The starting design is a 120-residue nanobody that sits across the helices and strands of a BolA protein from Pseudomonadota. All structures and changes in binding described here come from computation, not from experiment.

Target: MGMKDAIAAKLTAGLSPTHLSVTDESDRHIGHSGWREGGETHFRVDITSPAFAGKSRIERHRMVNALLAEEFARGMHALAVTARAPGE

Starting binder: QLQLQESGPGLVKPSETLSLTCTVSGGSIDDFDYQWSWIRQPPGKGLEWIGHILFGEFTNYNPSLKNRVTISVDTSKNQFSLKLSSVTAADTAVYYCARNDLFYVDEDSRGQGTLVTVSS

Co-folded model of the target and the binder:
């Protein structure tokens, strides 16, 4: 299972989103840091979930980050998140 | 210009705690647009994520290490730290600290790395 699919599965199971978009942005950053080449290092998540209702921007990012420790361990090192509650 | 510098003992005895500090200059550890990470590269292996801290207090750790890892921040010194308990020879690696953007992907930053050898 690729990293993009793994991220999507983890967030779906943990947050029951009404909208989820996971994008591998690694190609935009090739050569910028000296980290591992070959992709699957930089991801963008756009997620809408009722679990975010009443949560601050900071807590929403914490909730997403906490679900993806294995993905960071596999080689993801940059994760940009836009997190919304339904109706936002 | 942002700089990250690892410091700490290069030799640690088995069963003891590995302790490293990352000093941040040209940026602020209190900048909540970023996460602050520890990673390592064991000899002959690829990079392994240890964990990170964001928003000054929220930590996330590699599941294979989580019972042994603590990452913390000292805002007065503009530093963040790693403690890895109960070390064995398998923890011998080059250790790096790093910064990554939380909201917009920006250029990644990391320190030069510091070798820590676990040996009796």
């Amino acid at each position: 299972m690729g990293m993009k699919d793994a991220i999507a599965a983890k967030l779906t199971a943990g947050l029951s989103p009404t909208h989820l978009s996971v994008t591998d942005e690694s190609d935009r950053h090739i050569g910028h840091s000296g980290w591992r080449e070959g992709g699957e290092t930089h991801f963008r998540v756009d997620i809408t979930s009722p679990a975010f209702a009443g949560k601050s921007r900071i807590e929403r990012h914490r909730m997403v980050n906490a679900l993806l420790a294995e993905e960071f361990a596999r080689g993801m090192h940059a994760l940009a998140v836009t997190a919304r509650a339904p109706g936002e | 210009q942002l700089q990250l510098q690892e410091s700490g003992p290069g030799l640690v005895k088995p069963s003891e705690t590995l302790s490293l500090t990352c000093t941040v200059s040209g940026g602020s550890i209190d900048d909540f647009d970023y996460q602050w990470s520890w990673i390592r590269q064991p000899p002959g292996k690829g990079l392994e994520w240890i964990g990170h801290i964001l928003f000054g207090e929220f930590t996330n750790y590699n599941p294979s290490l989580k019972n042994r890892v603590t990452i913390s921040v000292d805002t007065s010194k503009n530093q963040f730290s790693l403690k890895l308990s109960s070390v064995t020879a398998a923890d011998t690696a080059v250790y790096y600290c790093a910064r990554n953007d939380l909201f917009y992907v920006d250029e990644d930053s990391r320190g030069q790395g510091t070798l820590v050898t676990v040996s009796s």

Residues are numbered sequentially along each chain, not by an antibody scheme. The binder's CDR2 loop lies against target helix residues I58, H61, R62 and N65, while its CDR3 loop reaches the target's R57 and strand residues H42 and V81. The framework covers target W35, A69, F72 and A73. Each round makes replacements in the template, the best binder so far.

Problem 1. Is predicted binding worse or better with L54→I?

Solution. Neither; it is about the same. In CDR2, leucine grazes target N65, while isoleucine rests against it more fully. The closer contact brings no evident benefit, so the template keeps leucine.

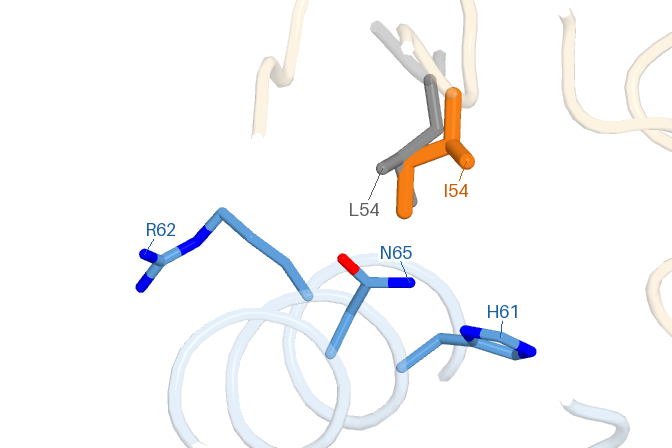
L54→I beside target H61, R62 and N65, with the old side chain gray, the new one orange and target residues blue. Here and below, any dashes link polar atoms that lie close in one sampled model; a bond that most other predictions lack is treated as absent in the text.

Problem 2. Does N60→V/V105→A strengthen or weaken the modelled complex?

Solution. It does neither. In CDR2, valine gives up asparagine's hydrogen bond to the target's N65 backbone but touches N65 and A69. In CDR3, alanine trades packing against target H29 and H42 for a backbone hydrogen bond to H29. Neither replacement is kept.

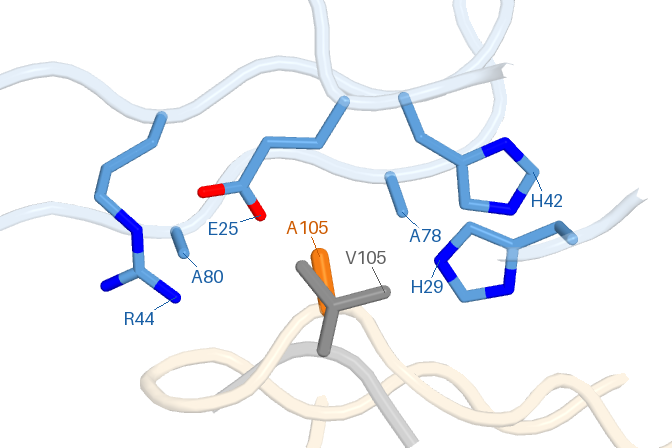
V105→A near target E25, H29 and H42.

Problem 3. Is this binder improved by F32→D/F103→D?

Solution. It appears so in the prediction. In CDR1, F32 only brushes target I58, whereas D32 makes a backbone hydrogen bond to target R57. In CDR3, F103 leans on target R57 and H61, whereas D103 forms a salt bridge with the first and a hydrogen bond with the second. Negative charge plausibly suits the positive arginine, though the two effects cannot be separated. Both replacements enter the template.

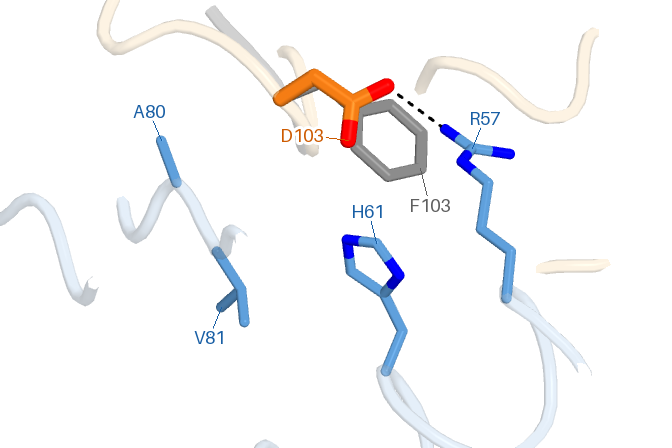
F103→D beside target R57 and H61.

Problem 4. Relative to the template, would L102→T be expected to raise or lower binding?

Solution. Lower it, most likely. CDR3's L102 pairs backbone to backbone with target V81. Threonine loses that hydrogen bond and only skims target H61 and L79. The binder shifts, and its W49 leaves target A69 and F72. A side chain that branches next to the backbone may disfavor the local fit.

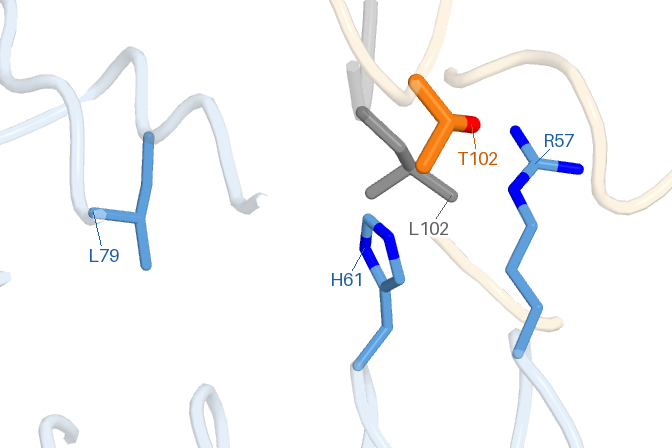
L102→T with target R57, H61 and L79.

Problem 5. Is predicted binding worse or better with F55→W/D106→R?

Solution. Worse. In the template, F55 of CDR2 rests on target I58 and H61, and D106 of CDR3 lightly touches target H29 and H42. The variant cannot be placed reliably, so contacts cannot tell us whether bulk or charge reversal is responsible.

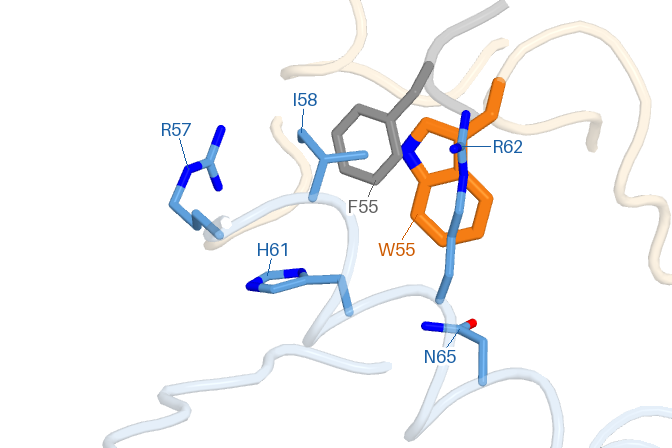
F55→W near target I58, H61 and R62.

Problem 6. Does F55→W/V105→W strengthen or weaken the modelled complex?

Solution. It weakens it, and again no dependable arrangement emerges. The template's V105 nestles among target E25, H29, H42, R44 and A80, where tryptophan may be too large. F55→W, shared with the previous round, is also suspect but is not tested alone.

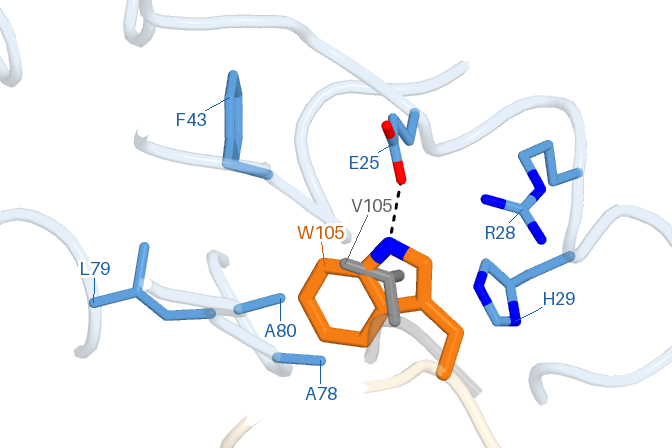
V105→W near target E25, H29 and A80.

Problem 7. Is this binder improved by F55→Y?

Solution. It appears not; predicted binding worsens. Tyrosine covers target I58 and H61 as phenylalanine does, but the binder's H52 and N60 lose their hydrogen bonds to target N65. Accommodating the added hydroxyl may nudge CDR2 along the helix.

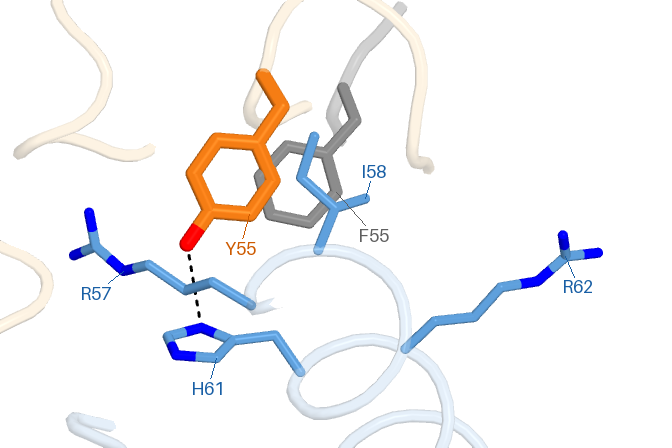
F55→Y beside target I58 and H61.

Problem 8. Relative to the template, would H52→M/F55→S be expected to raise or lower binding?

Solution. Neither; it would likely stay about the same. In CDR2, methionine lies against target N65, without histidine's hydrogen bond to it or contact with target F72. Serine scarcely reaches target I58, but the binder's D32 and L54 now settle against that residue, perhaps compensating for the missing ring. The template stands.

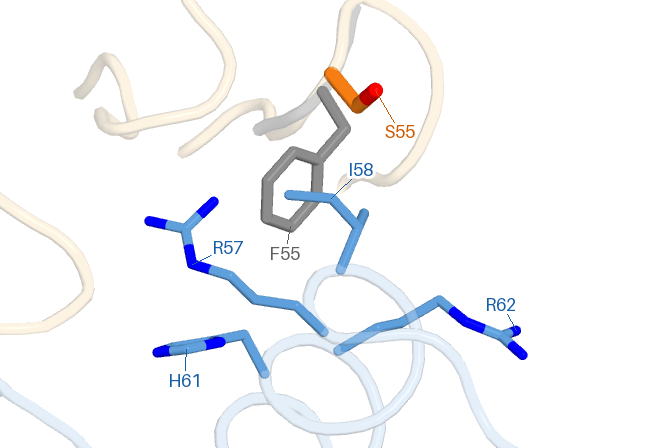
F55→S near target I58 and H61.

Problem 9. Is predicted binding worse or better with F55→V/L102→Y?

Solution. Worse. The pair alters both the ring on target I58 and H61 and the residue paired with target V81. The variant's position on the target is too uncertain for its contacts to explain the decline.

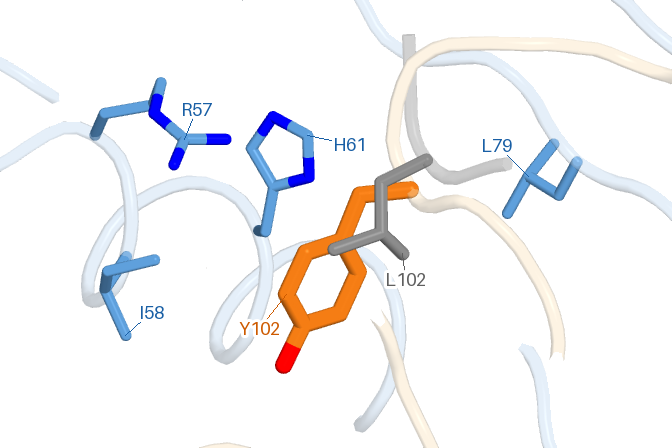
L102→Y with target R57, I58, H61 and L79.

Problem 10. Does D32→W strengthen or weaken the modelled complex?

Solution. It weakens it. Tryptophan retains the backbone hydrogen bond to target R57 and adds packing on target I58, while the binder's H52 loses its bond to target N65. Negative charge near the arginine may be worth more than extra hydrophobic contact.

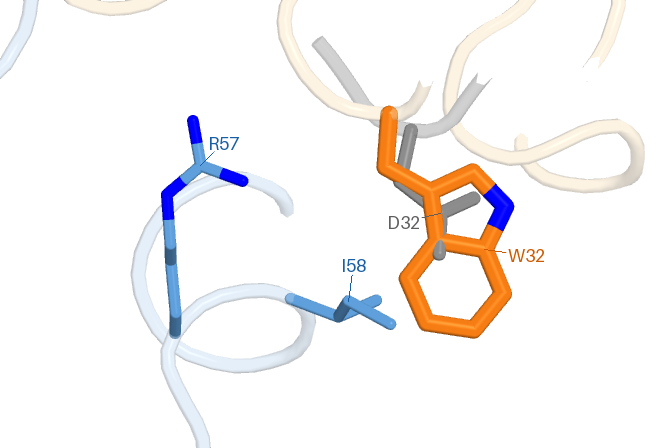
D32→W beside target R57 and I58.

Problem 11. Is this binder improved by V105→K?

Solution. It appears not; computed binding worsens. Valine fits against target E25, H29, H42, R44 and A80, whereas lysine finds no lasting partner. A long, positive side chain probably suits this site poorly, perhaps because the target's R44 repels it.

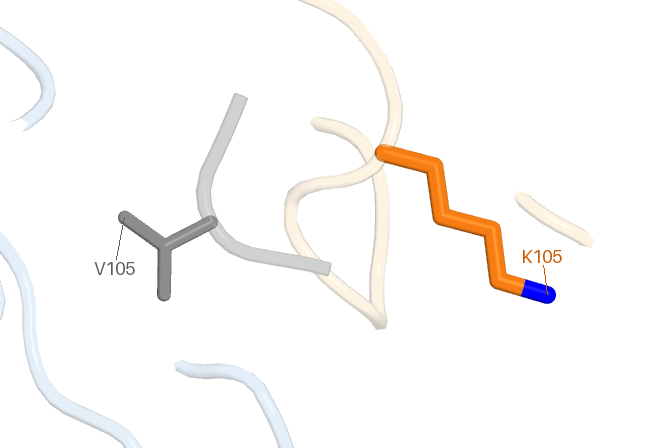
V105→K, with the old binder laid onto the new pose and no target residue close enough to draw.

Problem 12. Relative to the template, would N60→D be expected to raise or lower binding?

Solution. Raise it, most likely. Asparagine bonds to the target's N65 backbone and touches A69, while aspartate only grazes target N65 and A66. Elsewhere, binder N62 gains contact with target A73 and binder D108 with target H42, but binder H52 loses its bond to target N65. These mixed changes do not clearly explain the gain. D60 is carried forward.

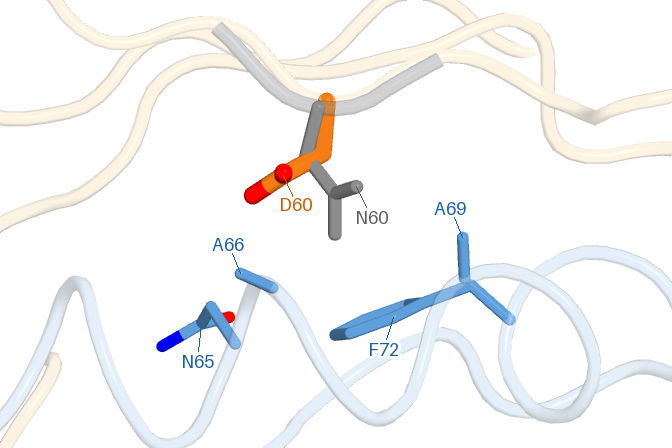
N60→D near target N65, A66 and A69.

Problem 13. Is predicted binding worse or better with D103→Y/E107→F?

Solution. Far worse. Tyrosine lies against target R57 and H61 without aspartate's salt bridge and hydrogen bond, and binder D32 also loses its bond to that arginine. CDR3 position 107 hardly meets the target before or after. Losing the polar links around R57 is the likelier cause, though both replacements remove a negative charge.

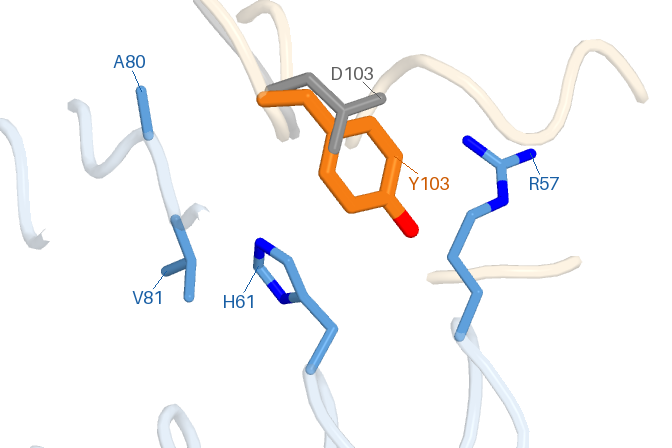
D103→Y beside target R57 and H61.

Problem 14. Does F55→N/D108→S strengthen or weaken the modelled complex?

Solution. It weakens it. Asparagine keeps contact with target I58 but not H61. In CDR3, serine touches target W35 and lacks aspartate's hydrogen bond to target H42. Binder D103 also loses its bond to target H61, so a looser hold on either histidine could contribute.

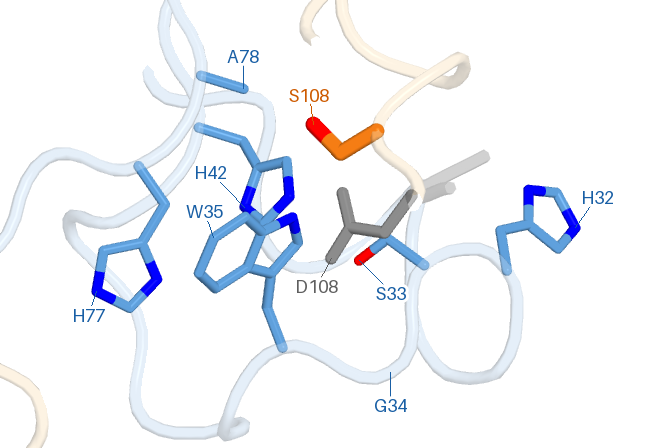
D108→S near target S33, W35 and H42.

Problem 15. Is this binder improved by Q35→Y?

Solution. The prediction suggests so. In CDR1, glutamine barely reaches target N65, F72 and L79, whereas tyrosine hydrogen-bonds to the L79 backbone. Its rigid ring probably holds the hydroxyl within reach of that strand. Binder H52 also regains its bond to target N65, and Y35 joins the template.

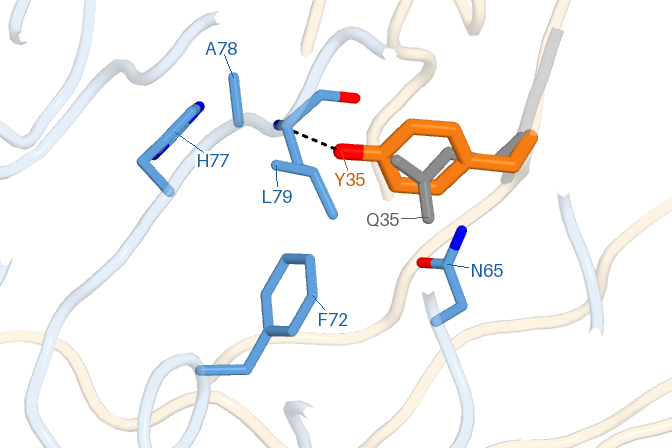
Q35→Y with target N65, F72 and L79.

Problem 16. Relative to the template, would D60→I/D103→E be expected to raise or lower binding?

Solution. Raise it, most likely. D60 touches only target N65, while isoleucine also covers A66 and A69, small nonpolar residues that should suit it. Glutamate preserves the salt bridge to target R57 and the hydrogen bond to H61, and its longer chain adds packing against that histidine. Either or both may account for the gain, and both are kept.

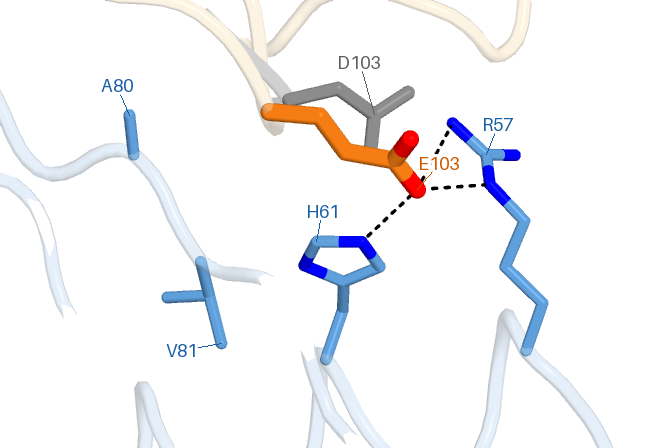
D103→E beside target R57 and H61.

Problem 17. Is predicted binding worse or better with L54→I/L102→I?

Solution. Worse. I54 touches target N65 less than leucine does here. I102 retains contact with target H61 and the backbone bond to V81, but binder E103 loses its packing on that histidine. Since L54→I alone is neutral in an earlier template, suspicion falls on I102, which branches near the backbone as threonine does.

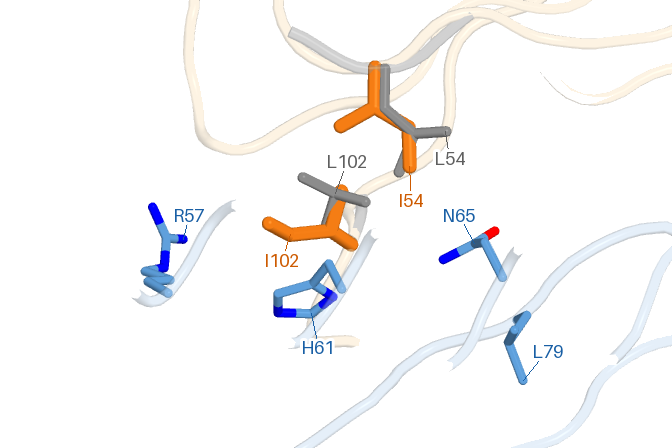
L54→I/L102→I with target R57, H61, N65 and L79.

The best design overall is the template from round 16. It differs from the start by F32→D/Q35→Y/N60→I/F103→E, is predicted to bind far better, and has a confidently modelled interface.

Final binder: QLQLQESGPGLVKPSETLSLTCTVSGGSIDDDDYYWSWIRQPPGKGLEWIGHILFGEFTIYNPSLKNRVTISVDTSKNQFSLKLSSVTAADTAVYYCARNDLEYVDEDSRGQGTLVTVSS

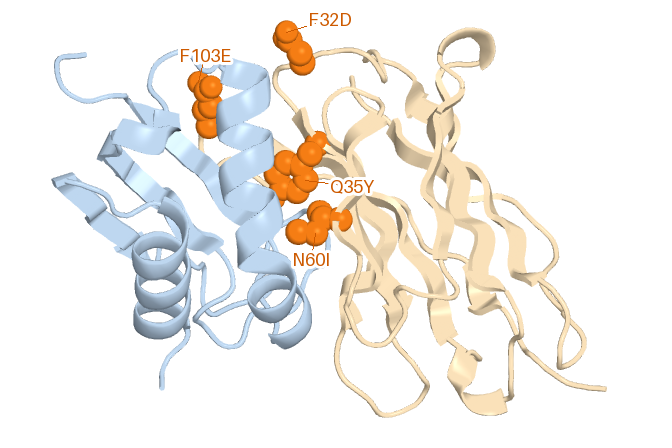
The whole final complex, with the target pale blue, the binder pale orange and side chains that differ from the start as orange spheres.

Against this target, the predictions favor acidic binder residues around the target's R57: E103 and D33 form salt bridges with it, and D32 adds a backbone hydrogen bond. Along the target's strands, they favor tyrosine at binder position 35 to reach the L79 backbone, leucine at 102 to pair with V81, and a compact residue at 105 and aspartate at 108 to meet H42.

On the target's helices, they favor largely nonpolar cover: binder F55 on I58 and H61, binder I60 on A66 and A69, and framework W49 on F72 and A73. There is some latitude here, since aspartate also outperforms asparagine at 60, and serine at 55 is tolerated alongside M52.

The predictions argue against giving the binder tryptophan at 32, tyrosine at 55, threonine at 102 or lysine at 105. On the less direct evidence of paired replacements, they also discourage tryptophan at 55, isoleucine or tyrosine at 102, and especially an aromatic ring in place of the acid at 103.